Designing a minibinder against a methyltransferase family protein

The starting design is a 71-residue minibinder that lays two helices and a connecting loop against its target, a methyltransferase family protein. All structures and outcomes here are computed predictions, not measurements.

Target sequence: MKEDVKVSQMDKEHLRLIRKNVSDFIEKCALKYDKQGTYLLDIAPQDYEGAIAFFKETNVYTLDINPEAEADYTVDICQNSEELIDDNYFDYILCTEVLEHTLNPFSAIKEINRILKPGGLVFITVPFNFRIHGPLPDCWRFTEYGLKELLKKFTIKSLEKIETADRDLMPIHYRVIAKKEEC

Starting binder: MIRFKAYALNKDGELVEAEVEADVSDPSLSEAERIQKVARAIQIALREADGSPPPPEQQRFIRETARRALQ

This is the structural model for those sequences.
């Protein structure tokens, strides 16, 4: 991640797989859910193509903690931002490669739940078997059990992972679709 | 302290006006941080005037208003 950091061939391959899995996931979500009249918040798209590259009919807006990103909202997703974003506003939230970089992922999920419409969907990706990476800080590696606990206020519609070759119980990357309860 | 009028459309498409004050005197703030501080003050003032926060469609316009207020 820094130019003077030693990077193994495994690290390069895992990064490639993760980036492909993120892009494939967003495309899959768009093929199923892209719809005129819906609203999507894309959290911290940064180096990724983001939802705007795949959702053609959905209204896509961005959120980032970094003011240099010039997102539609400059806020910390770990904080309640009710002065800026109403409860129950978005049909979808894209949260790819975000939670591991938050200081409080439970607070981030709570805010995501607040701003999603009832029945709305959050699309999440996080790494597991991958080195510490930027943007810093990089605080967390979640297993499926941690993701289930984070998302206990949601119904998990799918939870998928990529395995590390020849290493059981060492997934490289998770992708999750979770639905906010209807009431 | 800077003071100015700001405008945005609310979620119903109606024009909302508010008087805005923002303290941008902290020399440690970057230009992007100053712009965002003023944009936040605009958003809060418009929310108070209307009762609802400006919708996502207005957020880039509010940031540009903040940038102009600082020049």
């Amino acid at each position: 991640m820094k130019e003077d950091v030693k990077v193994s061939q495994m690290d390069k391959e895992h990064l490639r797989l993760i980036r492909k899995n993120v892009s494939d996931f967003i495309e899959k979500c768009a093929l199923k859910y892209d719809k005129q009249g819906t609203y999507l918040l894309d959290i911290a798209p940064q180096d990724y193509e983001g939802a705007i590259a795949f959702f053609k009919e959905t209204n896509v807006y961005t959120l980032d903690i970094n003011p240099e990103a010039e997102a539609d909202y400059t806020v910390d997703i770990c904080q309640n931002s009710e002065e800026l974003i109403d409860d129950n506003y978005f049909d979808y939230i894209l949260c790819t490669e975000v939670l591991e970089h938050t200081l409080n992922p439970f607070s981030a999920i709570k805010e995501i739940n607040r701003i999603l419409k009832p029945g709305g969907l959050v699309f999440i990706t996080v790494p597991f078997n991958f080195r510490i990476h930027g943007p810093l800080p990089d605080c967390w590696r979640f297993t499926e059990y941690g993701l289930k606990e984070l998302l206990k206020k949601f119904t998990i519609k799918s939870l998928e992972k990529i395995e590390t070759a020849d290493r059981d119980l060492m997934p490289i990357h998770y992708r999750v679709i979770a639905k906010k309860e209807e009431c | 302290m800077i003071r100015f009028k700001a405008y945005a459309l609310n979620k119903d498409g109606e024009l909302v006006e508010a008087e805005v004050e923002a303290d941008v005197s902290d020399p440690s703030l970057s230009e992007a941080e100053r712009i965002q501080k003023v944009a936040r003050a605009i958003q809060i003032a418009l929310r108070e005037a209307d009762g609802s926060p400006p919708p996502p469609e207005q957020q880039r316009f509010i940031r540009e208003t903040a940038r102009r207020a600082l020049q």

The binder's first helix runs from the target's Pro67 and Glu68, past Thr74, to Glu83 and Leu84. Its loop residue Pro53 rests on the target's Leu84 and Asp86. In its second helix, Pro56 meets an aromatic patch of target Tyr61, Tyr73, Tyr89 and Phe90, while Arg60 and Arg67 form salt bridges with target Asp72 and Glu70. Each step changes the binder and compares the result with the running best.

1. Q: Would changing Gln59 to Ile disrupt predicted binding to the target? A: No, it is predicted to enhance binding. Gln59, in the second helix, lies against the target's Asp72 and Tyr73. Ile keeps those contacts and also reaches Tyr61, and a branched hydrocarbon probably suits these rings better than a polar amide. Although binder Gln36 loses its hydrogen bond to target Thr74, this becomes the running best.

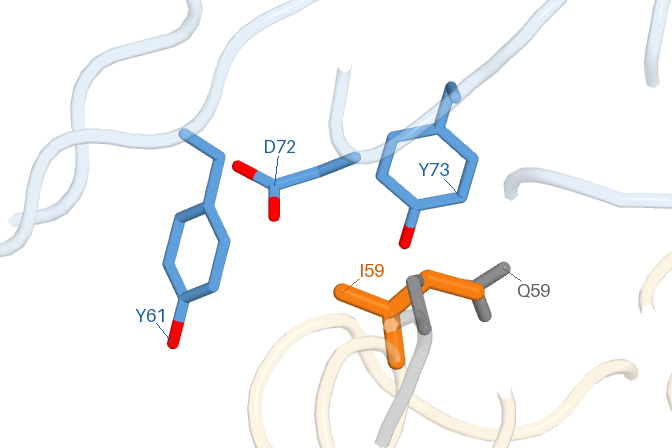
Gln59 to Ile beside target Tyr61, Asp72 and Tyr73, with the old side chain gray, the new one orange and target residues blue. Here and below, any dashes link polar atoms that lie close in one sampled model; the discussion ignores those that don't recur across predictions.

2. Q: Is a variant with Gln36 to Glu, Ile44 to Val and Glu57 to Pro predicted to bind more weakly than the running best, or more strongly? A: Probably neither; the predictions are roughly equal. In the first helix, Glu36 hydrogen bonds to target Thr74 but leaves Pro67, and Val44 still touches Glu83. In the second, Pro57 stays against target Tyr39 but gives up hydrogen bonds to Tyr39 and Tyr89. Gains and losses may cancel, and nothing is kept.

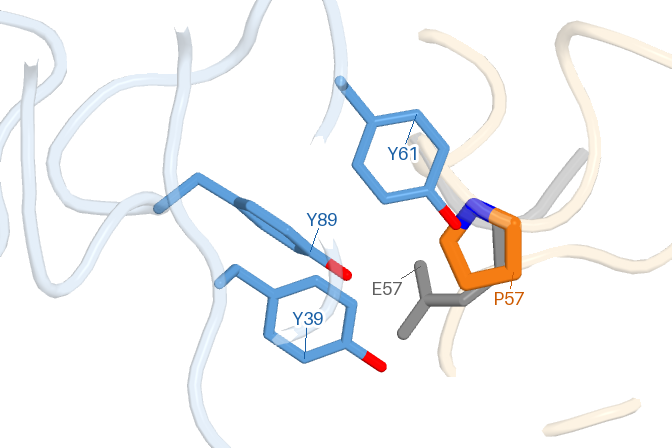
Glu57 to Pro, with target Tyr39, Tyr61 and Tyr89.

3. Q: Are Ile42 to Val and Ile44 to Val expected to let the binder engage the target more strongly? A: No, about as strongly, according to the prediction. Each change trims a methyl group from the first helix. Position 42 has no steady target contact either way, and Val44 meets target Glu83 as Ile does. The running best stands.

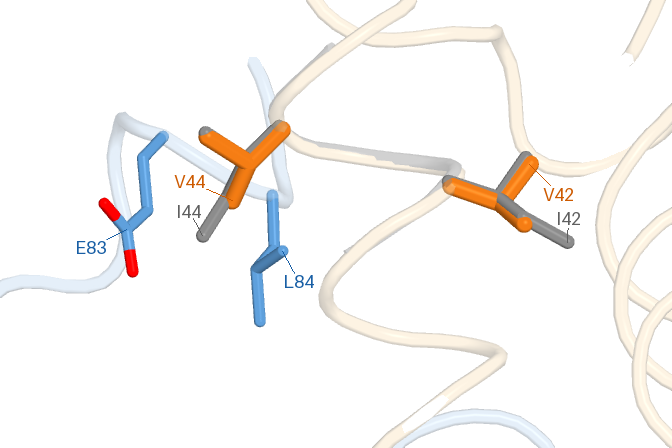
Ile42 to Val and Ile44 to Val, with target Glu83 and Leu84.

4. Q: Is a variant with Gln36 to Glu, Gln43 to Met and Glu57 to Pro expected to be worse at binding than the running best? A: No, it is predicted to be better. Glu36 adds a hydrogen bond to target Thr74 while staying on Pro67, and Pro57 again keeps only its packing against target Tyr39. Met43, in the first helix, replaces an amide with a greasy side chain against target Leu84. The comparison with step 2 points toward Met43, though that variant also carries Val44, so the credit is an inference. All three changes carry forward.

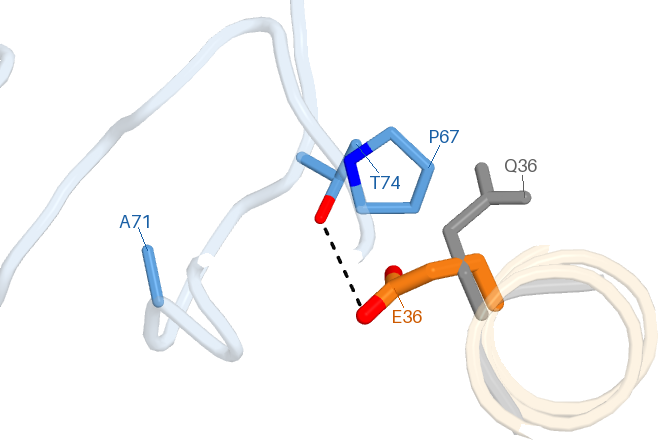
Gln36 to Glu, with target Pro67, Ala71 and Thr74.

5. Q: Does Pro57 to Gly raise, lower or preserve modelled binding? A: It lowers predicted binding. Pro57 rests on target Tyr39, whereas Gly only grazes Tyr61, and binder contacts with target Pro67 and Glu68 fade too. Losing the side chain and loosening the start of the second helix could both contribute. Pro stays.

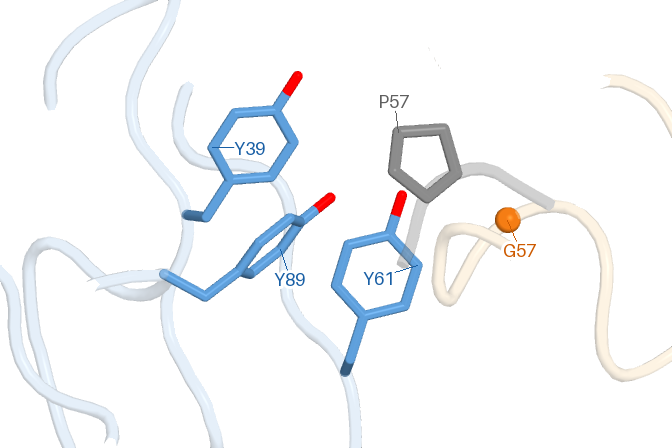
Pro57 to Gly, with target Tyr39, Tyr61 and Tyr89.

6. Q: Is Glu36 to Arg with Arg60 to Asp an upgrade over the running best? A: No, it is a large predicted downgrade, and the binder cannot be placed with confidence. Both changes reverse a charge. In the running best, Glu36 hydrogen bonds to target Thr74, while Arg60 pairs with target Asp72, lies against Tyr61 and hydrogen bonds to the Val60 backbone. Asp60 would plausibly repel Asp72, but the two changes cannot be judged separately.

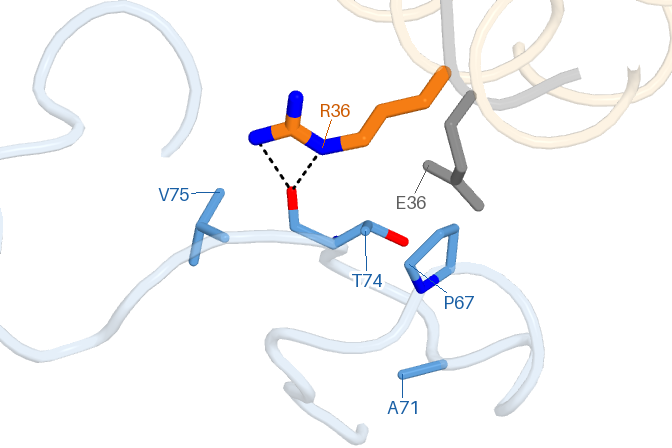
Glu36 to Arg, with target Pro67, Ala71, Thr74 and Val75.

7. Q: Would Pro56 to Ile with Arg60 to His disrupt modelled binding? A: Yes, predicted binding is badly disrupted, and no reliable arrangement emerges. Pro56 normally nestles among the target's Tyr61, Tyr89 and Phe90, where Ile may fit differently. His is shorter than Arg and mostly uncharged, so it is a poor stand-in for the salt bridge to target Asp72. Either change could be responsible.

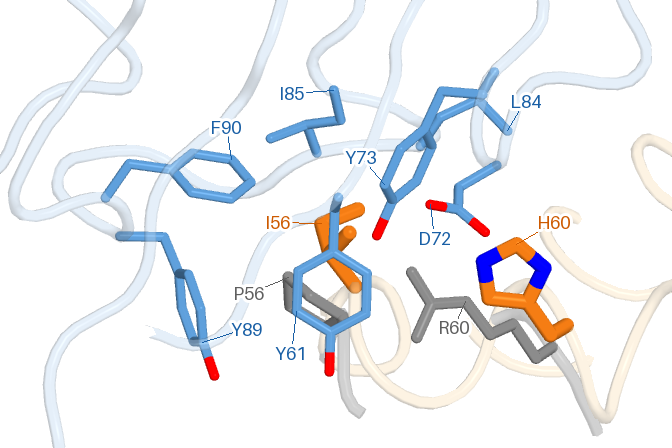
Pro56 to Ile and Arg60 to His, overlaid on the earlier pose, with target residues including Tyr61, Asp72, Tyr89 and Phe90.

8. Q: Is the Arg63 to Phe variant predicted to bind more weakly than the running best, or more strongly? A: Much more weakly, by the prediction, and its modelled position is uncertain. Arg63, in the second helix, lies along target Asp72 and hydrogen bonds to the backbone of Ala71. A rigid, nonpolar ring cannot make that bond or complement the nearby acids, which may explain why this one change costs so much.

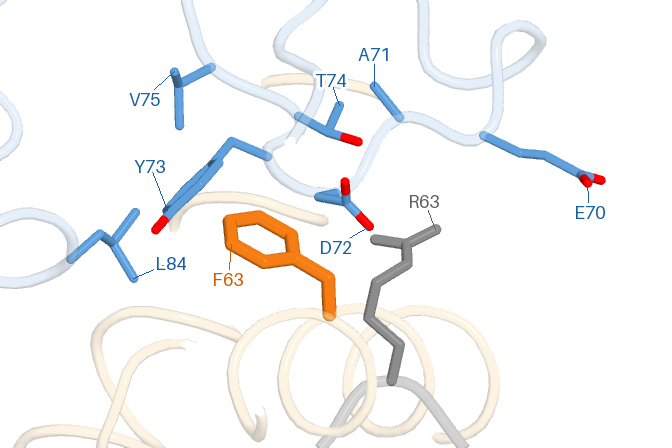
Arg63 to Phe, with target residues including Glu70, Ala71 and Asp72.

9. Q: Is Ile44 to Val alone expected to let the binder engage the target more strongly? A: No, the modelled strength is about the same. Both side chains touch target Glu83, so the extra methyl of Ile seems to add little. This strengthens the case for Met43 in step 4. Ile44 stays.

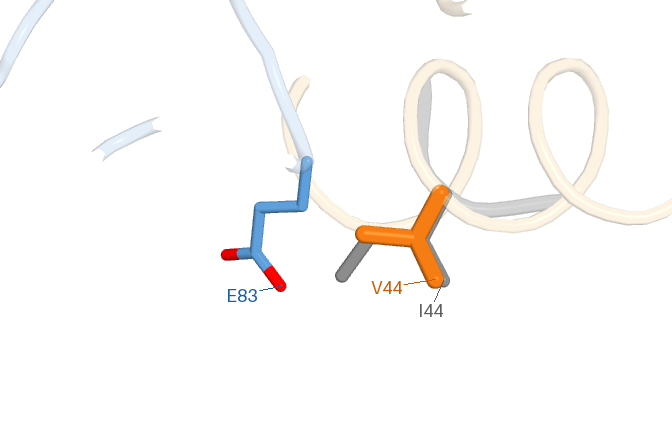
Ile44 to Val, with target Glu83.

10. Q: Is a variant with Ile44 to Glu and Pro57 to Ile expected to be worse at binding than the running best? A: Yes, far worse in the prediction. Glu44 puts a negative charge beside the target's negative Glu83, in place of a neutral contact. Ile57 loses target Tyr39 and only brushes Tyr61, much as Gly does. Repulsion and lost packing may both matter.

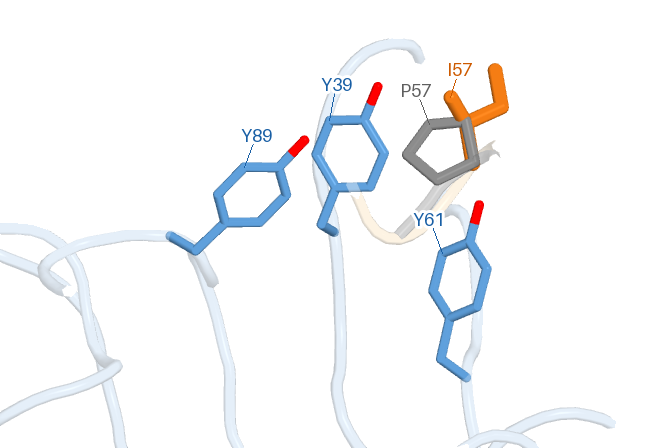
Pro57 to Ile, with target Tyr39, Tyr61 and Tyr89.

11. Q: Do Glu36 to Met and Ala39 to Val raise, lower or preserve computed binding? A: They raise predicted binding. Met36 stays against target Pro67 and Thr74 without the hydrogen bond Glu makes, suggesting that nonpolar packing serves this spot well. Binder position 39, also in the first helix, has no steady target contact as Ala or Val, so any contribution is probably indirect. Neither change is tested alone, and both join the running best.

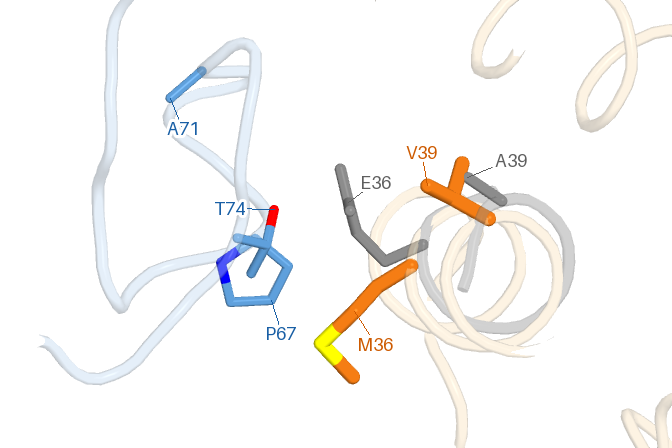
Glu36 to Met and Ala39 to Val, with target Pro67, Ala71 and Thr74.

12. Q: Is Pro53 to Leu an upgrade for modelled binding? A: No, it is a predicted downgrade. Like Pro, Leu lies along the target stretch from Glu83 to Asp86, and the binder's loop even gains backbone hydrogen bonds to Asp86 and Tyr89. However, binder Met36 leaves target Pro67 and binder Arg47 stops packing against Glu83. The bulkier residue may nudge the first helix, though the contacts do not settle it.

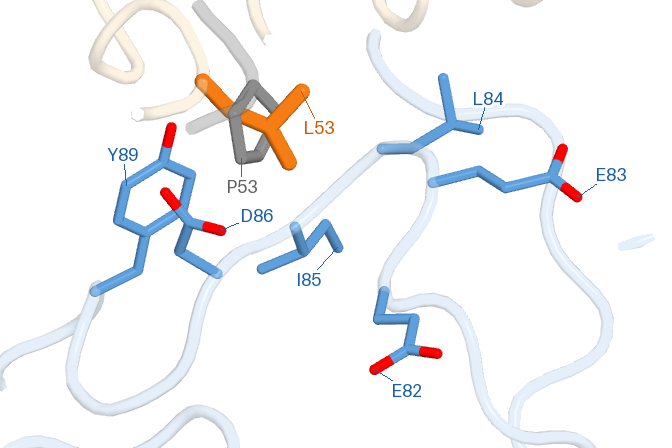
Pro53 to Leu, with target Glu82 through Asp86 and Tyr89.

13. Q: Would Ile44 to Leu, Pro56 to Asn and Ile59 to Leu disrupt computed binding? A: Yes, severely in the prediction, which finds no dependable placement. Asn brings a polar amide to the position facing target Tyr61, Tyr89 and Phe90. The leucines keep their hydrocarbon character but change the shapes that meet target Glu83 and Tyr73. Asn56 is a reasonable suspect, but it is not isolated.

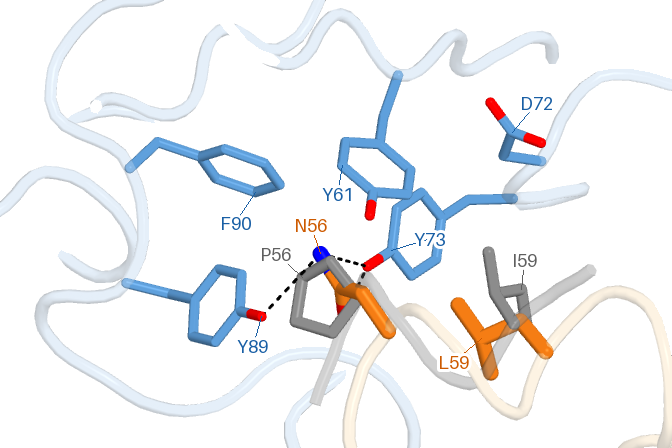
Pro56 to Asn and Ile59 to Leu, with target Tyr61, Asp72, Tyr73, Tyr89 and Phe90.

14. Q: Is the Ser30 to Arg variant predicted to bind more weakly than the running best, or more strongly? A: More weakly, according to the prediction. Ser30, in the loop before the first helix, hydrogen bonds to target Glu68. Arg has the charge to pair with that acid, yet hardly reaches it, and binder Arg40 loses its bond to the target's Thr74 backbone. A short donor seems to suit the geometry better.

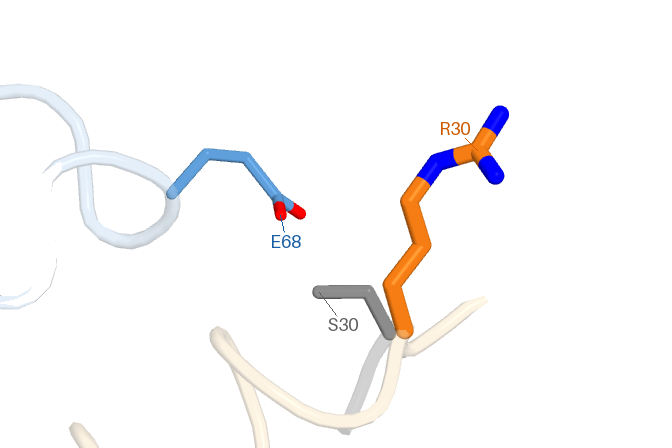
Ser30 to Arg, with target Glu68.

15. Q: Are Pro56 to Ile, Arg60 to Lys and Arg63 to Ile expected to let the binder engage the target more strongly? A: No, far less strongly, by the prediction. Ile56 still meets the target's aromatic patch and adds Tyr39, and Lys60 keeps the salt bridge to target Asp72. But both arginines' hydrogen bonds to the target backbone, at Val60 and Ala71, disappear. That loss fits step 8, although the blame cannot be divided.

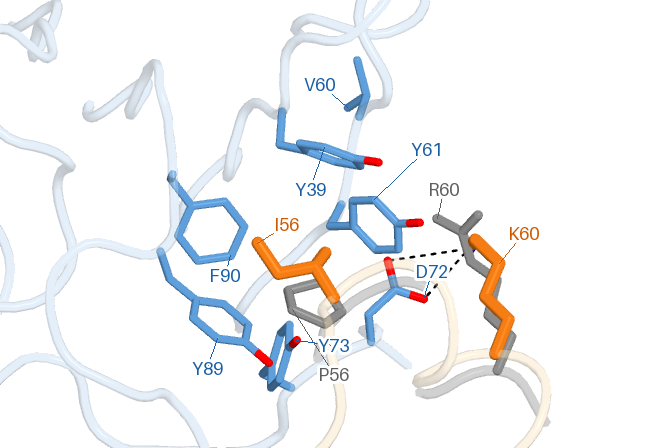
Pro56 to Ile and Arg60 to Lys, with target residues including Val60, Tyr61, Asp72 and Tyr89.

16. Q: Is the Pro53 to Ser variant expected to be worse at binding than the running best? A: No, the predictions are comparable. Ser gives up packing on target Glu83, Leu84 and Ile85 but hydrogen bonds to Asp86 and the Leu84 backbone, while binder Arg47 gains a salt bridge to Asp86. Polar contacts appear to make up for the lost packing. Pro53 stays.

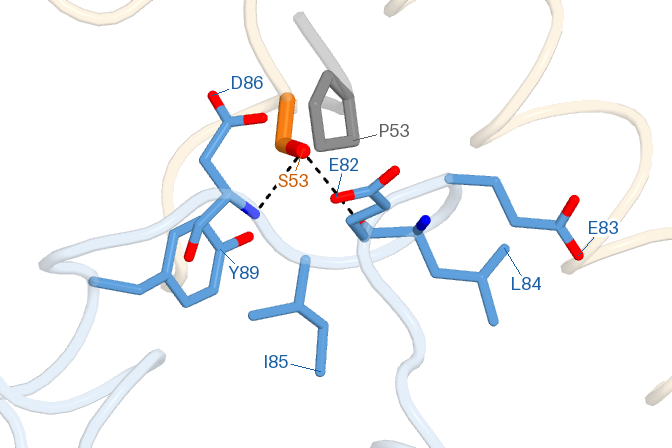
Pro53 to Ser, with target Glu82 through Asp86 and Tyr89.

17. Q: Do Ala32 to Val, Arg40 to Glu and Arg63 to Leu raise, lower or preserve modelled binding? A: They sharply lower predicted binding, and the binder shifts on the target. In the first helix, Val32 trades target Glu68 for Thr74, and Glu40 forfeits the salt bridge to Glu83 and the bond to the Thr74 backbone. Leu63 loses the bond to target Ala71. Stripping positive charge from an acidic interface is a plausible cause.

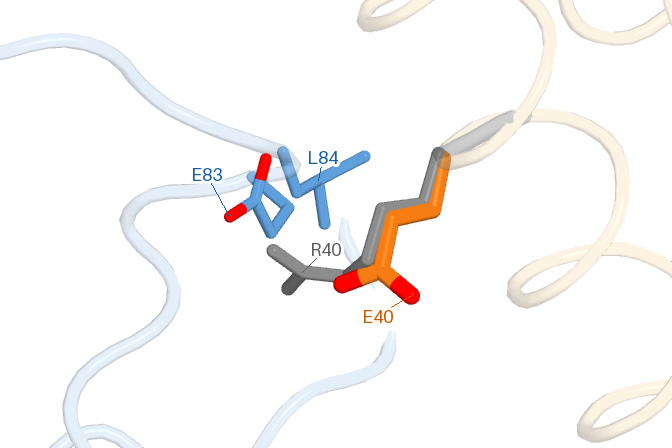
Arg40 to Glu, with target Glu83 and Leu84 and the old binder overlaid on the new pose.

18. Q: Is Ile59 to Phe an upgrade over the running best? A: No, it is a large predicted downgrade. Phe touches target Asp72 and Tyr73 but misses Tyr61, as the original Gln does. Binder Pro55 and Pro56 also lose contact with target Tyr89 and Phe90, respectively. The ring is probably too bulky to let its neighbors settle.

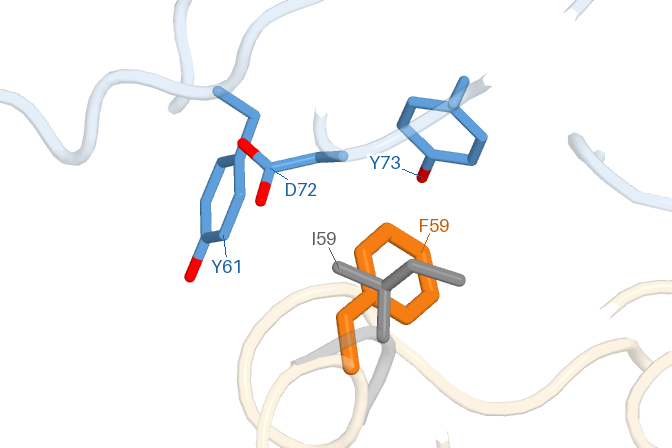
Ile59 to Phe, with target Tyr61, Asp72 and Tyr73.

The best design overall comes from step 11 and carries Gln36 to Met, Ala39 to Val, Gln43 to Met, Glu57 to Pro and Gln59 to Ile. It has a confidently modelled interface and is predicted to bind far better than the start.

Final binder: MIRFKAYALNKDGELVEAEVEADVSDPSLSEAERIMKVVRAIMIALREADGSPPPPPQIRFIRETARRALQ

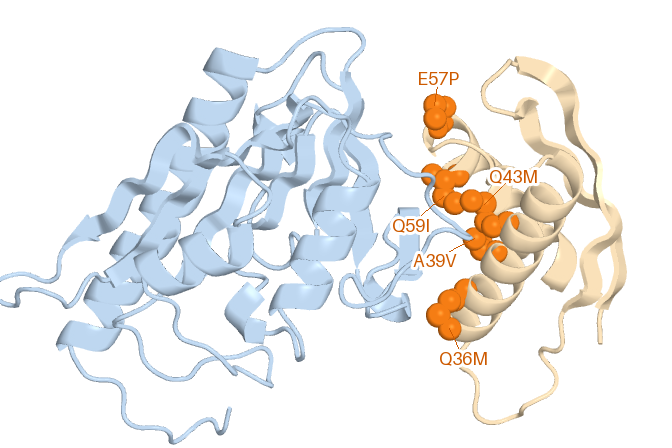
The final complex, with the target pale blue, the binder pale orange and side chains that differ from the start as orange spheres.

The predictions favor a binder that brings compact nonpolar side chains to this target's aromatic patch: Ile59 against target Tyr61 and Tyr73, Pro56 among Tyr61, Tyr89 and Phe90, and Pro57 on Tyr39. Along the first helix, the favored design lays Met36 on target Pro67 and Thr74, and Met43 on Leu84, though neither is tested alone.

They also favor arginines at binder positions 40, 60 and 63, which lie beside target Glu83 or Asp72 and hydrogen bond to the target backbone. Only Arg63 is tested alone. Binder position 30 prefers Ser to Arg for reaching target Glu68, position 44 accepts Ile or Val, and position 53 accepts Pro or Ser. The predictions argue against acids facing the target's acids, nonpolar replacements for Arg63, Gly at binder position 57, and extra bulk such as Leu at 53 or Phe at 59.